# A tryptophan, a ring of charge, and a small binder

Let's begin with a tryptophan. It sits on a helix of our target, an N-acetyltransferase domain-containing protein from Bacteroidota, and it offers a broad, greasy surface beside a patch of strands dotted with charge. The question is what a 67-residue minibinder should place against that surface.

Everything here, structures and outcomes alike, is computed; nobody has measured any of this binding.

Target sequence: MVEIIKANIYDHTILTEITKKSKAYWGYSNEQMEEWSDLLTIKEEYIKNNEIYKLLIDNSTVAYYSFFSINENTVKLDNLFVLPDEIGKGYGKLLMNDFIFIVKKNKTKRIILDADPNAQKFYESFGFSNIGQVETSIKDRFLPIMELKI

Starting binder sequence: MSLEERRRELAREIAELVERYGAVYVFVGGRAYMLGKRKVTEEELLEMLSNVDVDDVELIPVPRRSI

That tryptophan is the target's W36, with L39 and L40 as helical neighbours. The binder's last residue, I67, packs on all three, and its backbone hydrogen-bonds to the target's K23 and R141. On the binder's strands, Y25 packs on K76, I112 and I145 and hydrogen-bonds to D114, A32 pairs backbone to backbone with I131, and E58 forms a salt bridge with R110. Each candidate below is compared with the reference, meaning the best design so far.

## R65A

Our first mutation is in the binder's C-terminal loop. R65 only grazes the target's L39, and alanine removes its long charged side chain.

The R65A variant of this binder is predicted to be no different from the reference in binding. A65 has no steady target contact, and nearby K37 shifts from E135 and T136 toward V134. Little contact was there to lose, which probably explains the tie. The reference stays as it is.

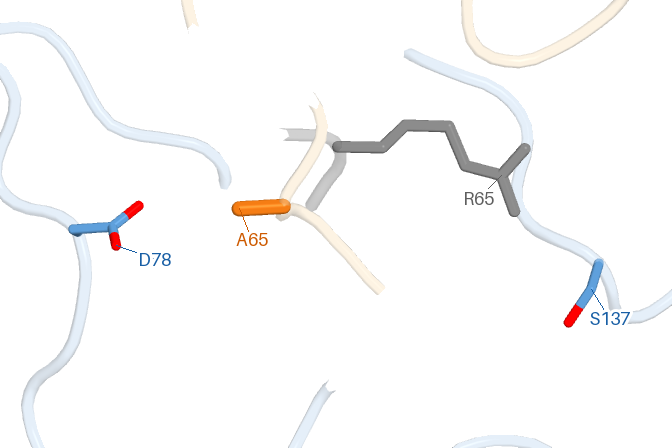
Close-up of R65A, with the old side chain in gray, the new one in orange and the target's D78 and S137 in blue. The close-ups each come from a single predicted structure, whose polar contacts are dashed; the discussion ignores those that don't recur across predictions.

## Y33F, E58Y, P63F and R65K

Now four mutations at once. Y33, on a strand, lightly touches I145. E58 holds its salt bridge with R110. P63, in the loop, packs on F68, and R65 grazes L39.

As long as these four are included, the binder is expected to underperform the reference by a wide margin. The model finds no binding arrangement it trusts, so we have no new contacts to read. One plausible contributor is E58Y, since tyrosine lacks the negative charge that pairs with R110, but the set can't be untangled. The reference is kept.

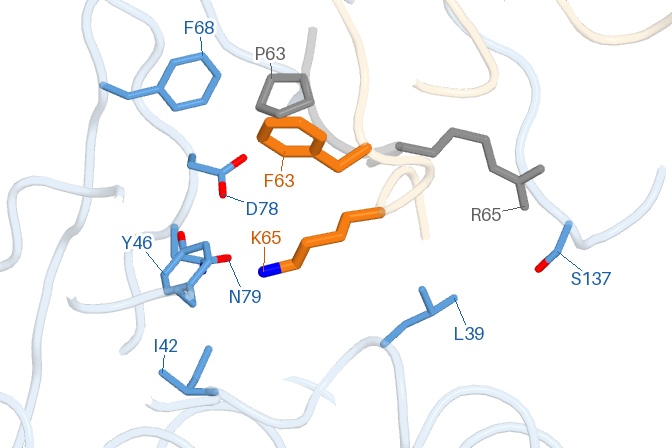
Close-up of R65K and P63F, with the target's L39, I42, Y46, F68, D78, N79 and S137 drawn.

## R31Y and E58I

Back to E58, this time with a strand neighbour. R31 brushes the target's I131 and G132, while E58 still pairs with R110. Both mutations replace a charged residue with an uncharged one.

R31Y with E58I is likely a large setback. Again the predicted pose is too uncertain to interpret. Isoleucine can't form a salt bridge with R110, which may be part of the cost, though R31Y could share the blame. The reference doesn't change.

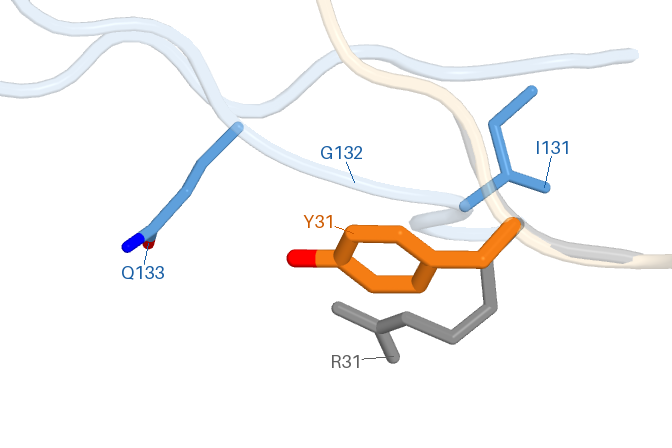
Close-up of R31Y, with the target's I131, G132 and Q133 drawn.

## R31M

This candidate takes position 31 alone. The arginine's contact with I131 and G132 is slight, and methionine keeps some length but drops the positive charge.

The R31M variant of this binder is predicted to be a weaker binder than the reference. The new pose isn't reliable enough to show where M31 goes. Losing the positive charge is a reasonable suspect, although the light contacts alone don't explain the drop. R31 stays in the reference.

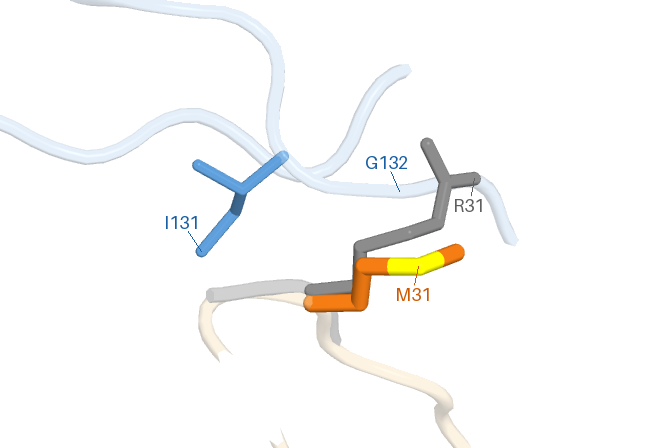
Close-up of R31M, with the target's I131 and G132 drawn.

## F27I, R31W, K37G and V62T

Here we have a wider set. F27, on the first strand, packs on I112 and I131. R31 skims I131 and G132. K37, in a loop, packs on E135 and T136 and hydrogen-bonds to the backbone of T136. V62, on the third strand, has no steady target contact.

As long as these mutations are included, the binder is predicted to underperform the reference. No trustworthy pose emerges. Tryptophan at 31 again removes a positive charge, which may hurt, but nothing here separates the four. None is carried forward.

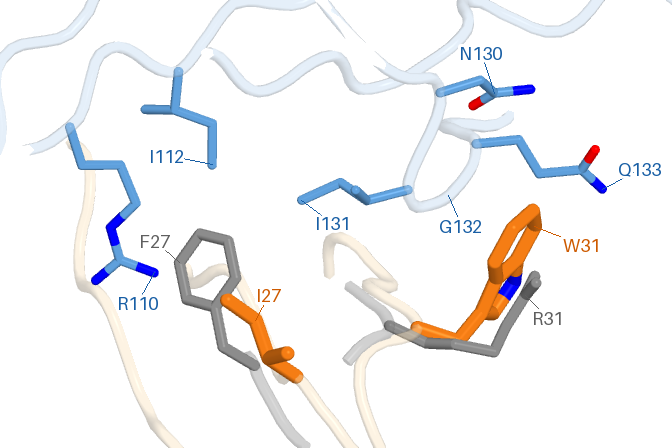
Close-up of R31W and F27I, with the target's R110, I112, N130, I131, G132 and Q133 drawn.

## G30Q and I60L

Two mutations, both fairly gentle. G30, in a loop, just touches I131. I60, on the third strand, packs on I70, and leucine is a hydrophobic residue of the same size.

G30Q with I60L is likely an improvement. Q30 still just touches I131, and L60 still packs on I70. Elsewhere, V62 now packs on F68 and K37 on V134, while K37 leaves E135 and T136 and I67 loses its backbone hydrogen bond to R141. The added hydrophobic contact at F68 may help, but we can't say which mutation deserves credit. Both enter the reference.

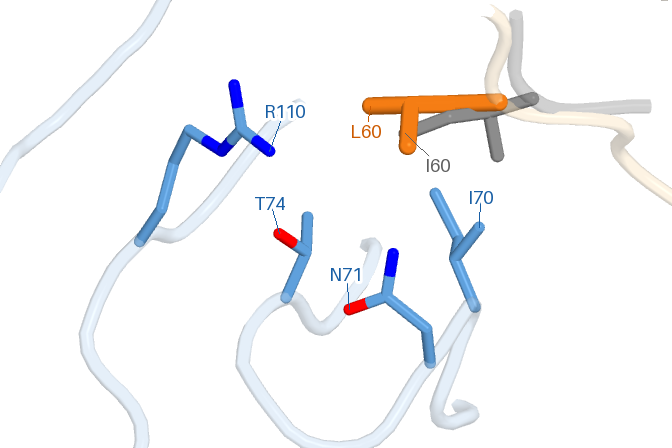
Close-up of I60L, with the target's I70, N71, T74 and R110 drawn.

## S66R

Next to the terminal isoleucine sits S66. In the current reference this small loop residue has no steady target contact, and the mutation makes it long and positively charged.

The S66R variant of this binder is predicted to be a far weaker binder than the reference. R66 lands near the target's K76, another positive charge, and A32 no longer packs on I145. Repulsion between like charges is a likely reason. S66 remains.

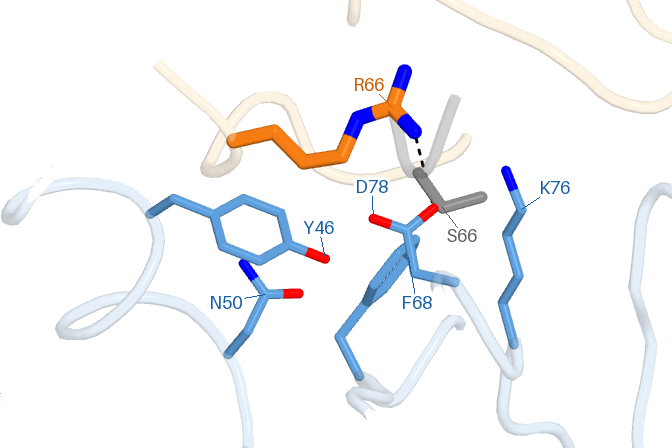
Close-up of S66R, the old binder laid onto the new pose, with the target's Y46, N50, F68, K76 and D78 drawn.

## R31M and P63I

R31M returns, now on the newer reference and with a partner. R31 lightly touches I131, and P63 packs on F68.

As long as R31M and P63I are included, the binder is expected to fall far behind the reference. The pose is again too doubtful for contacts. R31M has already looked unfavorable alone, so the lost positive charge may contribute; what P63I adds stays unknown. The reference is unchanged.

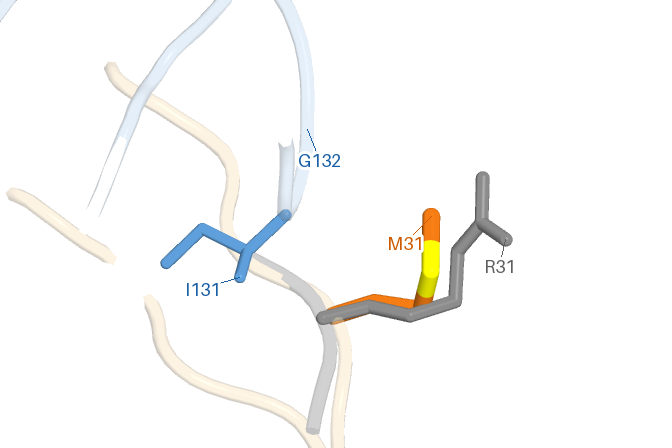
Close-up of R31M, with the target's I131 and G132 drawn.

## V62P and R64I

At this stage V62 packs on F68 and I70 from the edge strand. R64, in the loop beyond, has no steady target contact. The mutations bring in a proline and an isoleucine.

V62P with R64I is likely a large setback. No dependable pose comes back. Proline is generally awkward within a strand, so V62P may disturb the binder's own shape, but R64I changes too and the two aren't separated. Neither is kept.

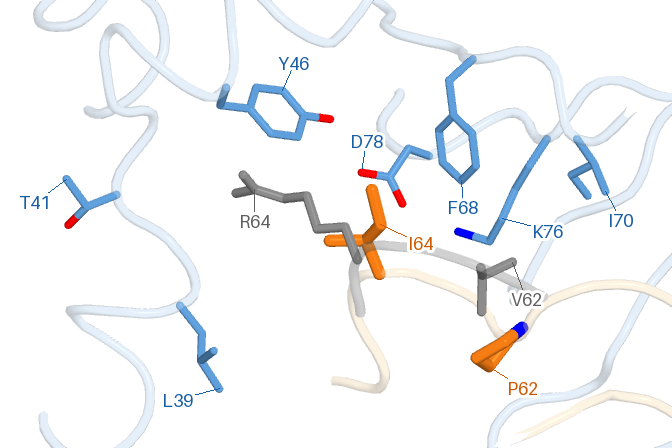
Close-up of V62P and R64I, with the target's L39, T41, Y46, F68, I70, K76 and D78 drawn.

## V62T

The same strand position now gets a subtler mutation. V62 packs on F68 and I70; threonine is similar in size but carries a hydroxyl.

The V62T variant of this binder is predicted to be no different from the reference in binding. T62 hydrogen-bonds to K76, and so does Y25. The polar gain perhaps offsets the hydrophobic packing given up. With no clear advantage, V62 stays for now.

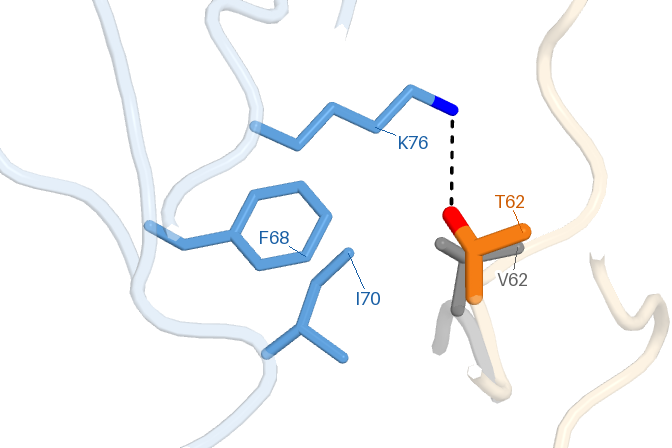
Close-up of V62T, with the target's F68, I70 and K76 drawn.

## Y25F, R31D, A32I and E58K

This candidate reaches the heart of the interface. Y25 packs on I70, K76, I112, D114 and I145, and hydrogen-bonds to D114. R31 lightly touches I131. A32 packs on I131 and I145 and shares a backbone pairing with I131. E58 bridges to R110.

As long as these four are included, the binder is predicted to trail the reference by a wide margin. There is no reliable pose. E58K sets a positive charge where R110 had a negative partner, a likely source of trouble, though the other mutations may matter as much. All four are dropped.

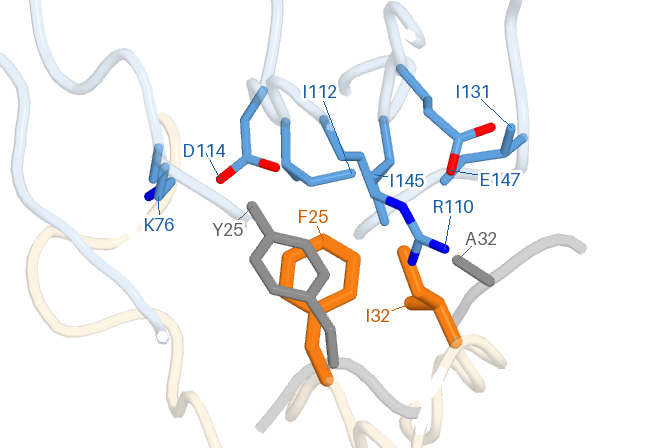
Close-up of Y25F and A32I, with the target's K76, R110, I112, D114, I131, I145 and E147 drawn.

## F27L, Q30G, R31K and V62T

Another group of four. F27 packs on I112 and I131. Q30 and R31 each touch I131 lightly, and V62 packs on F68 and I70. Q30G restores the starting glycine, while R31K preserves the positive charge.

This combination is likely an improvement. L27 now only grazes R110 and E147, while G30 and K31 still skim I131. T62 and Y25 both hydrogen-bond to K76, and I67 regains its backbone bond to R141; K37 loses V134. The new polar contacts may outweigh the lost packing, but the credit can't be divided. All four are carried forward.

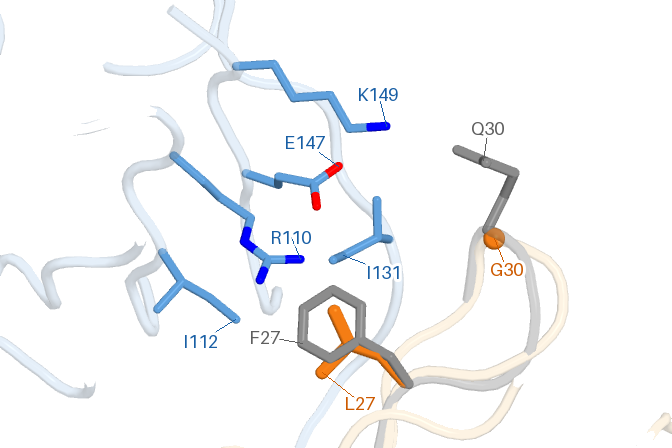
Close-up of F27L and Q30G, with the target's R110, I112, I131, E147 and K149 drawn.

## M34V and S66R

M34, on the second strand, packs on V134. S66 lightly touches D114, V134, E135, T136 and L143. One mutation shortens a hydrophobic side chain; the other brings back the large arginine.

The M34V and S66R variant of this binder is predicted to be a far weaker binder than the reference. Its pose can't be read with confidence. S66R was unfavorable by itself earlier, so arginine's bulk and charge may again be a problem, with M34V's share unknown. The reference holds.

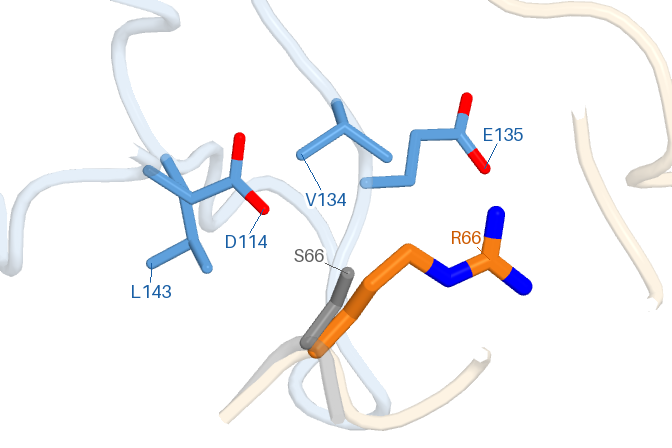
Close-up of S66R, with the target's D114, V134, E135 and L143 drawn.

## S50A

Now we step away from the interface. S50 lies on the second helix, without steady target contact, and alanine removes its hydroxyl.

As long as S50A is included, the binder is expected to track the reference closely. A50 also stays clear of the target. R65 gains a hydrogen bond to the backbone of D78, yet this brings no clear predicted benefit. A small change away from the target plausibly matters little. S50 is retained.

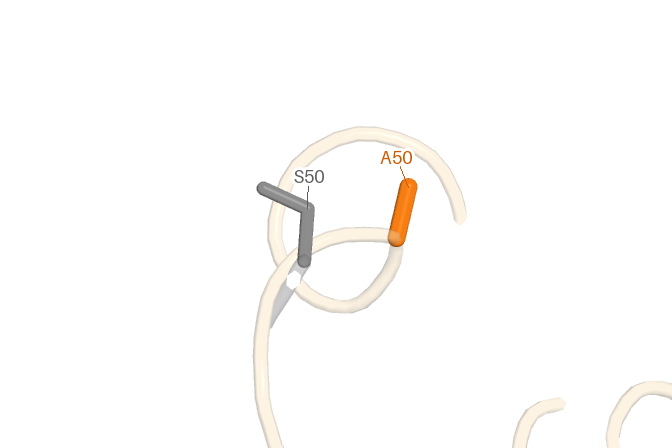
Close-up of S50A, with no target residue close enough to be drawn.

## R64K and S66R

R64 makes no steady target contact here, and lysine keeps its charge. S66 has its light touches on D114, V134, E135, T136 and L143.

R64K with S66R is likely a setback. K64 remains without steady contact, while R66 packs on V134. Setting a long, charged side chain against a hydrophobic valine may be a poor exchange for a small serine, although R64K isn't ruled out as a contributor. Neither joins the reference.

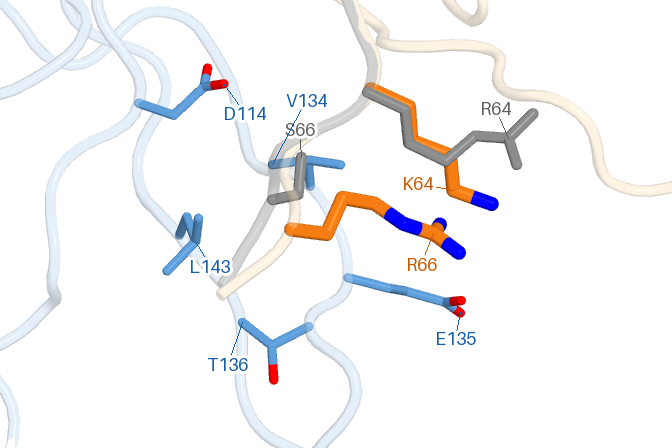
Close-up of S66R and R64K, with the target's D114, V134, E135, T136 and L143 drawn.

## K37G

By now the loop lysine K37 merely brushes E135, T136 and S137. Glycine removes the side chain altogether.

The K37G variant of this binder is predicted to be a stronger binder than the reference. G37 has no steady target contact, so the contacts don't explain the gain; one can only infer that this long, charged side chain wasn't needed. K37G also appeared in an earlier losing set, which shows why grouped mutations are hard to judge. This time it is carried forward.

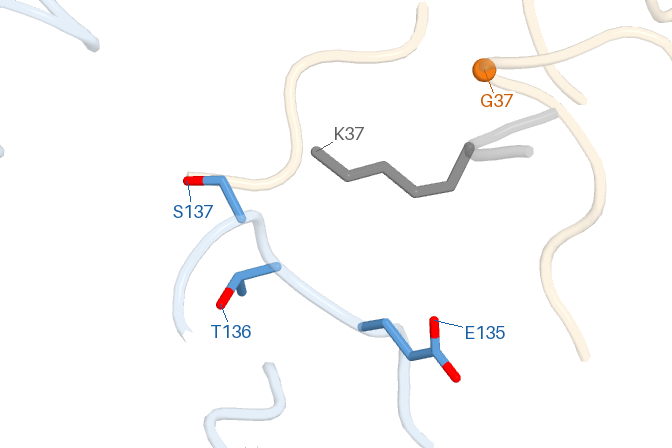
Close-up of K37G, with the target's E135, T136 and S137 drawn.

## Y25A, E58Q, R65L and S66E

Look at what the old residues do here. Y25 hydrogen-bonds to K76 and D114 and packs on K76, I112, D114 and I145. E58 keeps its salt bridge with R110. R65 now has one with D78, plus a hydrogen bond to the backbone of L39. S66 packs on V134.

As long as these four are included, the binder is predicted to underperform the reference badly. No pose is trustworthy. Y25A gives up an aromatic ring and a hydroxyl, while E58Q and R65L each remove a charge from a salt bridge, so several losses may combine. The reference keeps all four original residues.

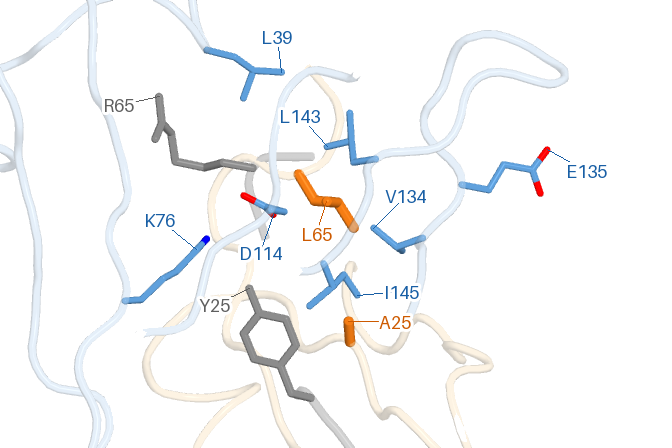
Close-up of Y25A and R65L, with the target's L39, K76, D114, V134, E135, L143 and I145 drawn.

## P61F and R64M

P61, on the third strand, barely meets I70. R64 now hydrogen-bonds to the backbone of E135. Both mutations introduce larger or greasier side chains.

P61F with R64M is likely a large setback. F61 touches I70 no more firmly than proline did, and M64 only grazes V134. Methionine can't replace arginine's polar contact, a possible part of the loss, but P61F may weigh in too. Neither is adopted.

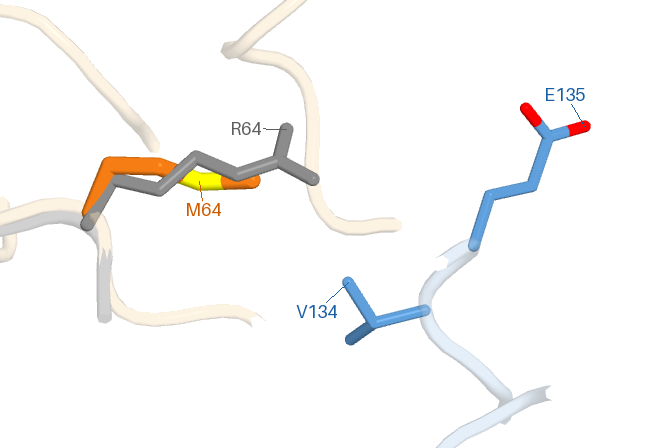
Close-up of R64M, with the target's V134 and E135 drawn.

## L3R and A15L

Finally, we turn to the first helix. Neither L3 nor A15 has steady contact with the target. One mutation adds charge, the other hydrophobic bulk.

The L3R and A15L variant of this binder is predicted to be a stronger binder than the reference. R3 and L15 still don't touch the target steadily, so the contacts offer no explanation, and the pair can't be split. Both are carried forward.

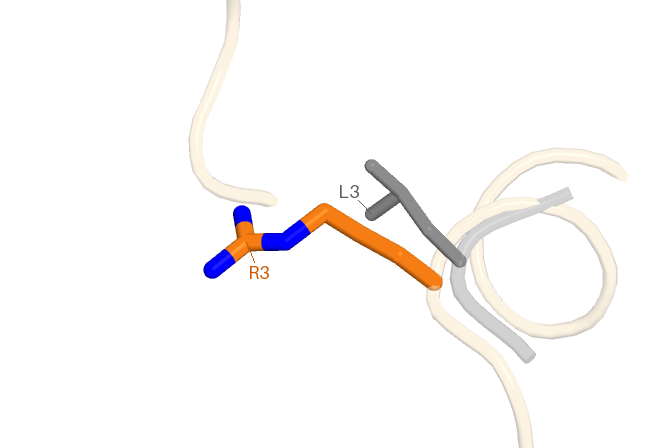
Close-up of L3R, with no target residue close enough to be drawn.

## The design we end with

That last candidate is the overall best, and it is predicted to bind far better than the starting design. It differs from the start by L3R, A15L, F27L, R31K, K37G, I60L and V62T.

Final binder sequence: MSREERRRELAREILELVERYGAVYVLVGGKAYMLGGRKVTEEELLEMLSNVDVDDVELLPTPRRSI

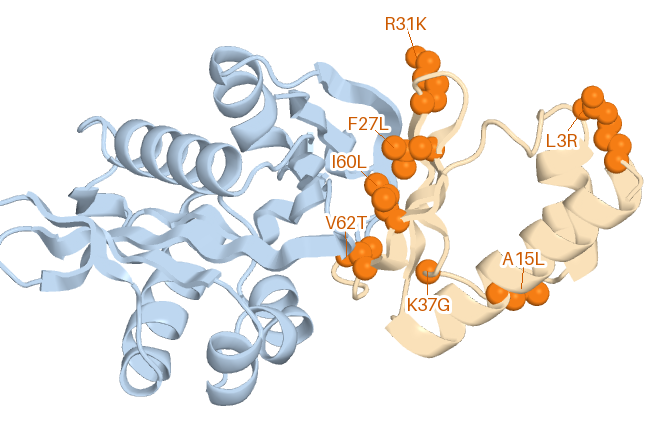
The whole final complex, with the target in pale blue, the binder in pale orange and the side chains that differ from the start as orange spheres.

## What this target wants from a binder

The predictions favor a hydrophobic end to the chain: I67 packs on W36, L39 and L40, while its backbone bonds to K23 and R141. They also favor an aromatic residue with a hydroxyl at 25, where the tyrosine meets K76, D114, I112 and I145. Both positions rest on the modelled contacts, since I67 was never varied and Y25 changed only in groups.

Charge matching is the next theme. E58 faces R110, and every set that replaced it did far worse, though never in isolation. At 31 a positive charge looks preferable: methionine alone was weaker, while lysine appeared in a winning group. R65 ends with a salt bridge to D78 and hydrogen bonds to N79 and the backbones of L39 and D78. Keeping it seems sensible, but R65A was a tie when tested early, before those contacts were seen.

The strands want modest side chains. A32 fits against I131 and I145, M34 against V134, and leucine at 60 against I70. At 62, threonine reaches K76 and valine packs on F68, with little predicted difference between them when swapped alone. P63 covers F68, and its replacements appeared only in losing groups.

What should be avoided? Arginine at 66 is the clearest case, unfavorable alone and in both later pairings. Proline at 62 and a positive charge at 58 also look risky, with the doubt that grouped mutations leave. At 37, the predictions favor glycine over a lysine that only brushes the surface. And the gain from L3R with A15L reminds us that contacts don't account for everything the model rewards.